A tryptophan in a loop between helices was the most distinctive residue of the site on the target, a DUF2267 domain-containing protein from Actinomycetes. Nearby helices supplied a mixture of small, hydrophobic and charged residues. An 86-residue minibinder was varied against this surface. All structures and outcomes described here were computed by structure prediction, and binding was never measured.

Target sequence, possibly one domain of the protein: MSTTTKASAIDHATQVAHSWVNEVARQFDTGDREFAYGVLRAWLHVFRDRLTVEAAAHFAAQLPDLIRGVFYAGWDPSAVPIKYDAEGFAVRLAHDATLDKRDVGKASAAVTNAVTHFLPASHLDKAMGHLPPDVRALLRP

Starting binder sequence: MVYSDEVLAYQTLGIIAKLYILALKEGDEESARRFLRLAFRLEDGEDPREILKELRREYYSKPRDSPDLSRRDAEFIEKIFDKVLN

Computed backbone of the complex, before any changes:
């Protein structure tokens, strides 16, 4: 029986965004939701900026509304793709998320696991097919 | 093509998301609701330039000196307003 949560489209979008942040926190094994959001945001931005405009838009189309908004925050389509390798990806992720560089692998895995918790893995894999093998290995250690 | 109305709509959605999150951190639920409604209008196909006009009006209706809005993010948003609407 469907629960009648009187969810407006607004309330539902908010609840979905919270569930994504909570899953990142769970995957990272932290209770700090602000940190988990920061990791998620940084991952989305670094992943986005490595993709062509078309590939980024294709991946983003499957994101929930508020996560898609975060994905596009600060996006400059005239400047992408920024073709950094795994080292460049890691440095950017650590900087944007305020992470020790040694935690980048854990952070990348936490977000990847959270994304595939909500979306079919094939959707992320399709976007990752645009990336060189070393970057893919960082995202799926 | 890629820098068409579709690309502008994606950038507009990004600005809405930033301001929505800022409104939530400030405890301004009324503004947060207005930003989400703008997002839905945009997703329904409304012209992103009209949405940006409303965003600009809302953005400049009060000081933007919150510690949760970085100088870099404010400059990016303001640059999009200028580039697209002027």

In the starting model, binder helix 1 lay across target G69 and reached the loop tryptophan, W75. Binder helix 2 covered target A9 and I10, and helix 4 met target G74. Each trial made one or more swaps in the reference, the best binder up to that point, and was compared with it.

Trial 1, G14→Q, was predicted to destabilize the complex severely. Binder G14, in helix 1, had only grazed target G69, Y72 and A73, and with glutamine there the binder could not be placed reliably. Glycine lets a helix approach a surface closely, so the new side chain probably lacked room.

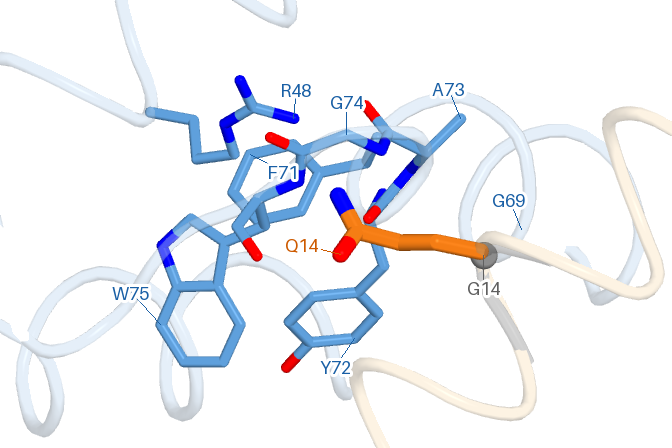
G14→Q laid onto the earlier design's pose near target G69, Y72 and A73, with the old residue in gray, the new side chain in orange and target residues in blue. Throughout, dashed lines are the polar contacts of just the one model drawn; the discussion ignores those that don't recur across predictions.

In trial 2, Y20→E scored far below the reference. From helix 1, binder Y20 had hydrogen-bonded to target T14 and rested against target L66, whereas the variant had no dependable binding mode. Glutamate can accept a hydrogen bond, but its shorter, charged side chain was presumably a poor substitute for a ring beside leucine.

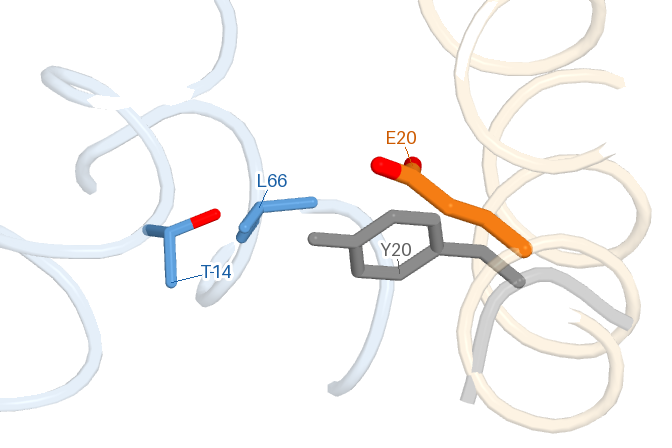
Y20→E with target T14 and L66.

The A17→M swap of trial 3 was expected to reduce affinity sharply. Binder A17, a helical turn beyond G14, had set its methyl group against target G69. Methionine left the binder's placement uncertain, which suggested that this stretch of helix ran too close to the target to admit a long side chain.

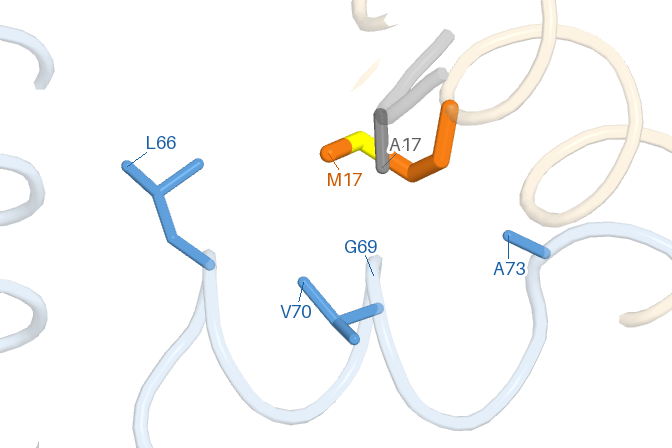
A17→M with target L66, G69, V70 and A73.

Trial 4 introduced E43→D, which scored about level with the reference and was not kept. At this helix 2 position, both acids formed a salt bridge with target R68 while lying near the negative charge of target D65. Shortening the side chain apparently preserved the balance of attraction and repulsion.

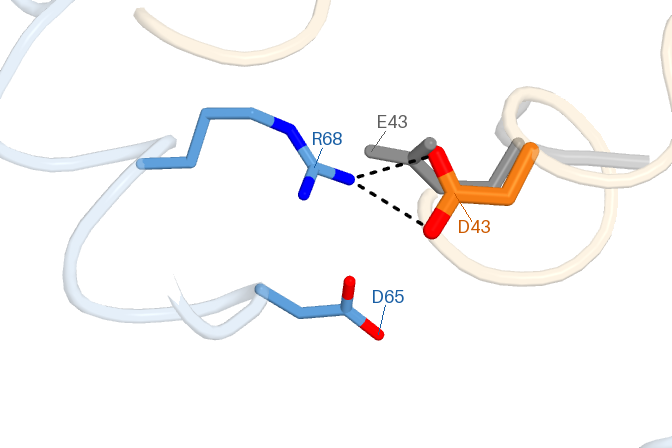
E43→D with target D65 and R68.

With L13→Y, trial 5 was predicted to diminish binding. The tyrosine, in helix 1, retained the leucine's contacts with target R68 and G69 and added a hydrogen bond to the backbone of target D65, while binder F40 gained contact with target K6. These added contacts did not explain the decline.

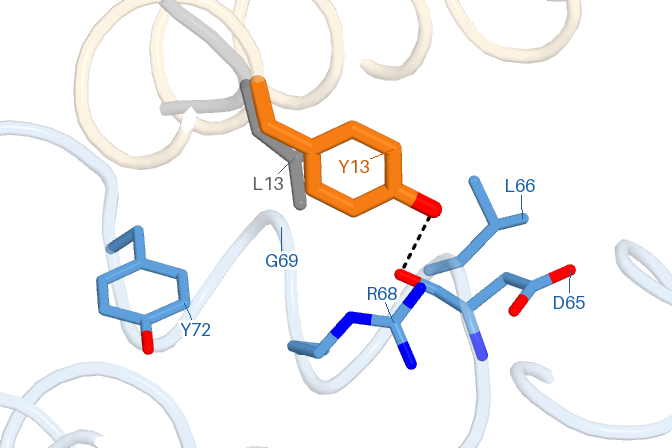
L13→Y with target D65, R68 and G69.

Y20→H, in trial 6, was expected to reduce affinity greatly. No reliable arrangement replaced the one in which the tyrosine had engaged target T14 and L66. Histidine is also aromatic and can form hydrogen bonds, so this result and that of glutamate pointed to a need for tyrosine's reach and larger nonpolar face.

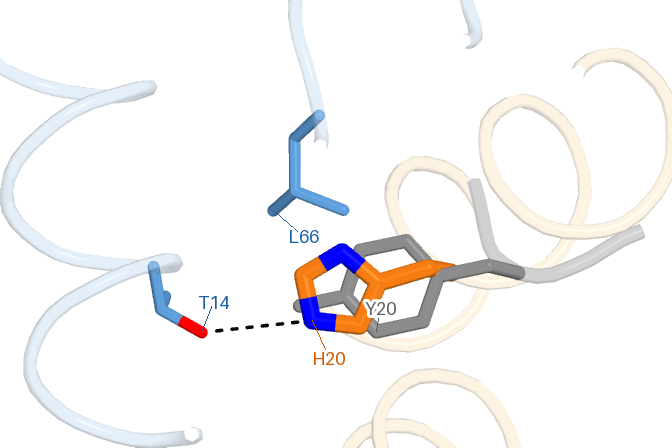
Y20→H with target T14 and L66.

Trial 7 made the swap F76→R and scored below the reference. In helix 4, the binder's phenyl ring had lain against target G74, which arginine only brushed. Glycine leaves its backbone exposed, and a flat ring probably covered that surface better than a flexible, charged chain.

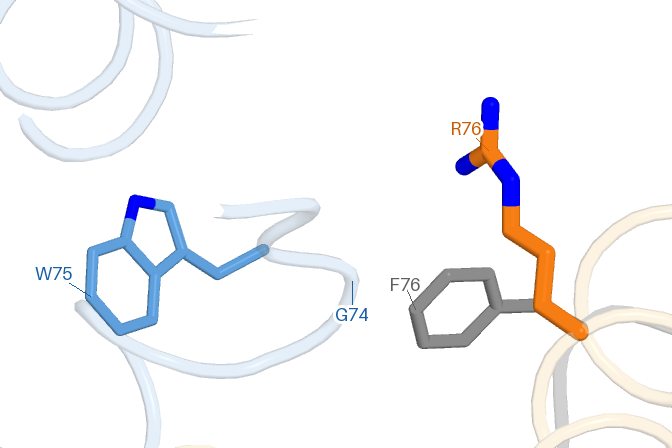
F76→R with target G74 and W75.

In trial 8, F40→Y was predicted to destabilize the complex. Binder F40, in helix 2, had rested on target A9 and I10. The tyrosine instead contacted target K6 and A9 and hydrogen-bonded to the A9 backbone. Fitting a hydroxyl into this largely nonpolar patch may have cost more than the bond returned.

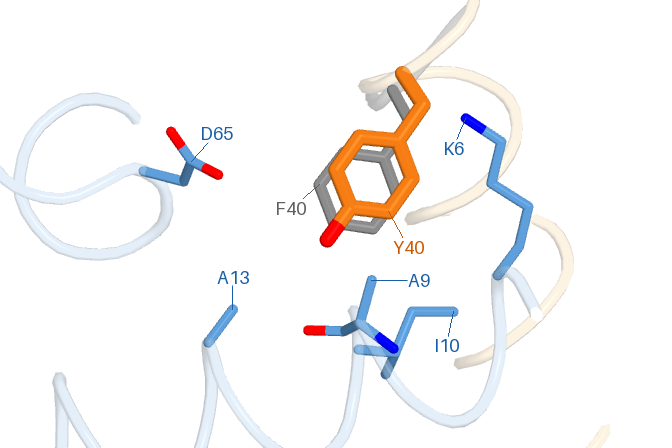
F40→Y with target K6, A9 and I10.

Trial 9 combined V2→A with F40→Y and scored below the reference. Binder position 2, in a loop, made no persistent target contact with either side chain. This time Y40 kept the phenylalanine's contacts with target A9 and I10 while bonding to the A9 backbone. Loss of the I10 contact was therefore unlikely to be the whole explanation for trial 8.

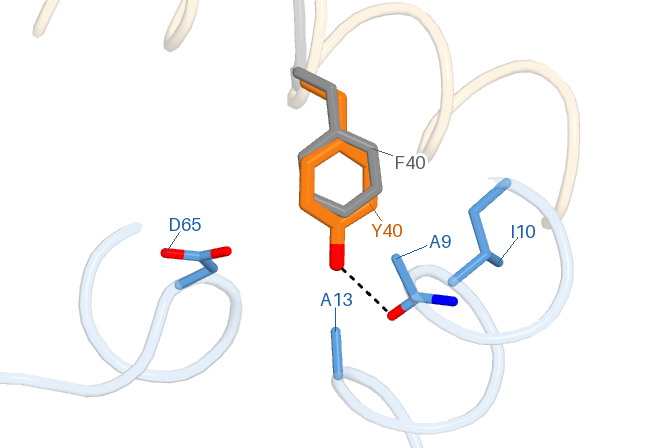
F40→Y with target A9, I10, A13 and D65.

G14→I, the swap in trial 10, was predicted to diminish binding drastically. The glycine's light contact with target G69, Y72 and A73 gave way to an unresolved binding mode. A branched hydrophobic residue had now fared as poorly as polar glutamine, implicating size more than polarity.

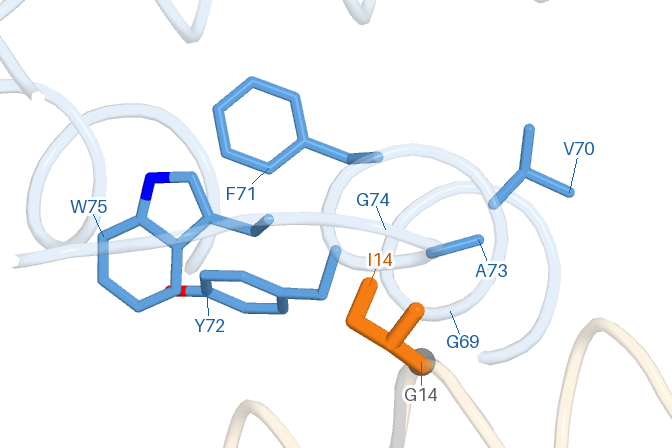
G14→I laid onto the earlier design's pose, with target G69, Y72 and A73.

For K25→A in trial 11, a large reduction in affinity was expected. Binder K25, near the end of helix 1, had formed a salt bridge with target E34, and the alanine variant could not be positioned with confidence. The charge pair may have anchored this end of the helix, which a methyl group could not do.

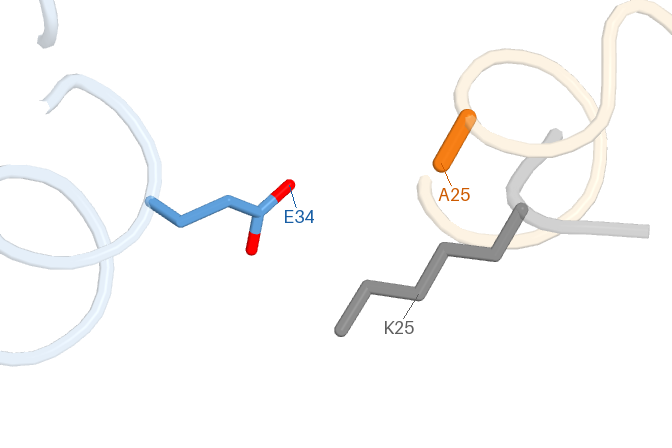
K25→A laid onto the earlier design's pose, with target E34.

Trial 12 paired R37→K with E43→Q, and predicted binding was essentially unchanged. In helix 2, K37 settled against target I10, which the arginine had scarcely reached. Binder Q43 exchanged the salt bridge with target R68 for a hydrogen bond and contacted target D65 without charge repulsion. The gains and losses may have cancelled, and neither swap was carried forward.

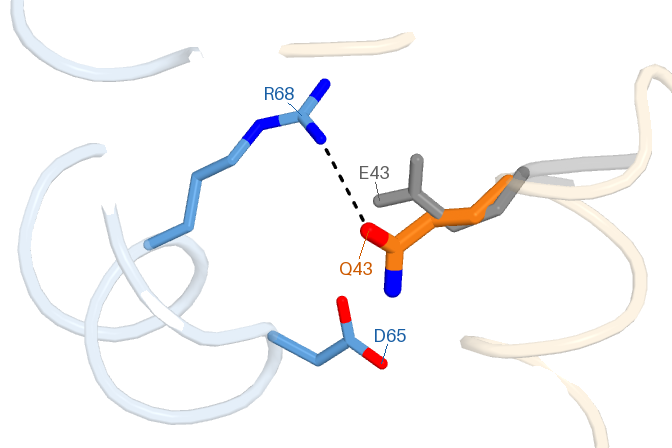
E43→Q with target D65 and R68.

Together, V2→Q and K25→F in trial 13 scored far below the reference. Binder V2 had made no lasting target contact, K25 had paired with target E34, and the variant yielded no trustworthy complex. The swaps were not separated here, but the similar result for K25→A made loss of the lysine the likelier cause.

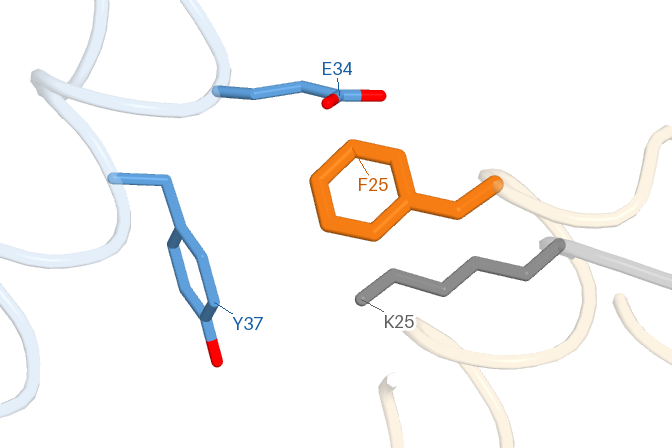
K25→F with target E34 and Y37.

Trial 14, with F40→Y and E43→N, was expected to reduce affinity. Binder N43 hydrogen-bonded to target D65 and R68 in place of the glutamate's mixed charge interactions. Y40, however, only skimmed target A9, I10, A13 and D65, where phenylalanine had sat firmly on A9 and I10. Because F40→Y had been unfavorable alone, the decline could not be assigned to asparagine.

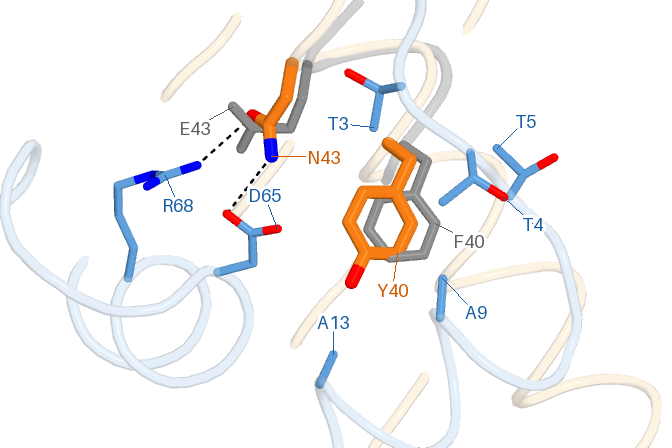
F40→Y and E43→N with target A9, A13, D65 and R68.

In trial 15, F76→Y was predicted to boost binding strongly, and the variant replaced the starting design as the reference. The tyrosine kept the ring contact with target G74, extended it to target W75 and hydrogen-bonded to the W75 backbone. In contrast to position 40, the added hydroxyl seemed to suit its surroundings, plausibly because a loop offers backbone groups that a helix largely uses for its own hydrogen bonds.

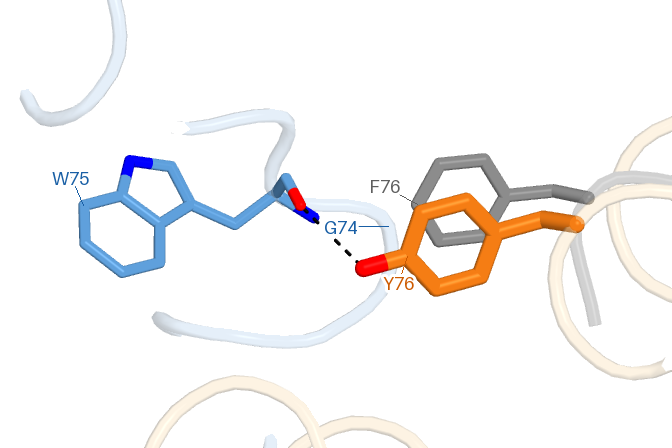
F76→Y with target G74 and W75.

Y76→W, in trial 16, was expected to enhance affinity further and was carried forward. The tryptophan preserved the hydrogen bond to the backbone of target W75, while its ring contacts shifted from target G74 and W75 to A73 and G74. An indole combines an NH donor with a broader flat face, which probably covered these small loop residues more effectively.

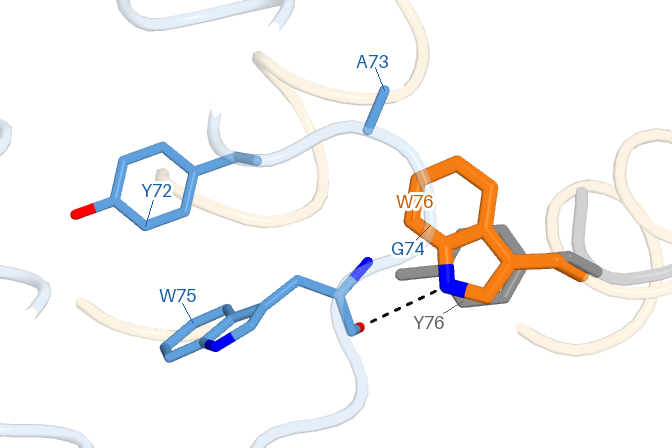
Y76→W with target A73, G74 and W75.

Trial 17 added L24→F and E43→N, a pair predicted to stabilize the complex, and both entered the reference. In helix 1, F24 reached target H18, whereas leucine had made no consistent target contact. Binder N43 gave up the salt bridge and the nearby like charge for hydrogen bonds to target D65 and R68, and binder L36 gained contact with target A13. The new aromatic contact, the relief of repulsion or both may have helped, as neither swap was tested alone.

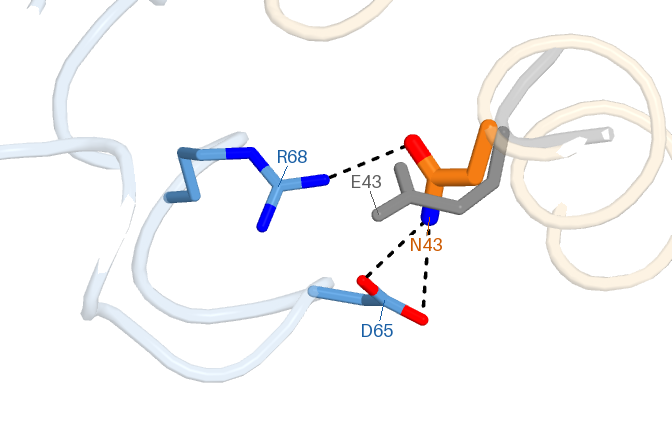
E43→N with target D65 and R68.

The L36→V swap of trial 18 left expected affinity about the same and was not retained. In helix 2, valine kept the contacts with target I10 and L66 but not A13, and binder Y20 lost its hydrogen bond to target T14. The remaining hydrophobic contacts apparently sufficed. The result also hinted that the value of Y20 did not rest on its hydrogen bond alone.

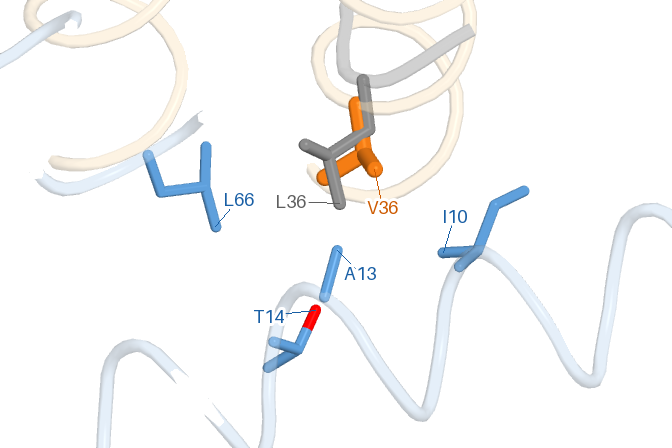
L36→V with target I10, A13, T14 and L66.

In trial 19, F40→M scored roughly on a par with the reference, which stayed in place. Methionine still covered target A9 and I10, although binder positions 40 and 36 both lost contact with target A13. Set beside the tyrosine variants, this suggested that the patch favored a nonpolar side chain without requiring a ring.

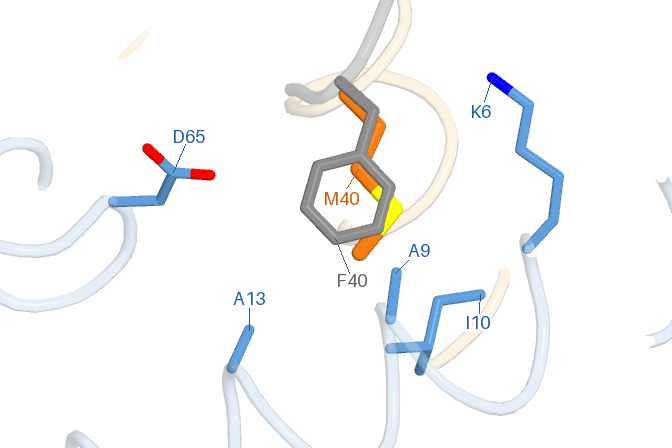
F40→M with target A9, I10 and A13.

The best design overall was that of trial 17, which differed from the start by L24→F, E43→N and F76→W. It scored far above the starting binder, and its interface was predicted with confidence.

Final binder sequence: MVYSDEVLAYQTLGIIAKLYILAFKEGDEESARRFLRLAFRLNDGEDPREILKELRREYYSKPRDSPDLSRRDAEWIEKIFDKVLN

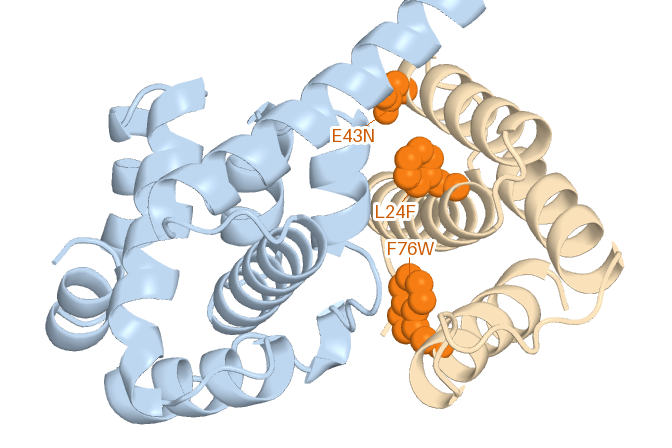
The whole final complex, with the target in pale blue, the binder in pale orange and the side chains that differ from the start as orange spheres.

The predictions favored a binder whose helix 1 lay close to the target around G69, with very small residues at binder positions 14 and 17. Along the same helix, they favored tyrosine at 20 against target T14 and L66, lysine at 25 opposite target E34, and leucine over tyrosine at 13. The clearest predicted gain came at binder position 76, from an aromatic side chain able to hydrogen-bond to the backbone of target W75, with tryptophan the best of those tried. Several untested binder residues also lined the final interface: Y3, V7 and Q11 on target P77, Y10 against target A57, Y72 and W75, I21 on target Y37, and R33 paired with target D11.

On binder helix 2, the predictions favored nonpolar side chains at 36 and 40 around target I10, with some latitude in shape. Neutral asparagine at 43, facing target D65 and R68, was favored in combination with phenylalanine at 24 against target H18. The binder changes to avoid, according to the models, were added bulk at 14 or 17, a shorter polar residue at 20, loss of the positive charge at 25, tyrosine at 13 or 40, and arginine at 76.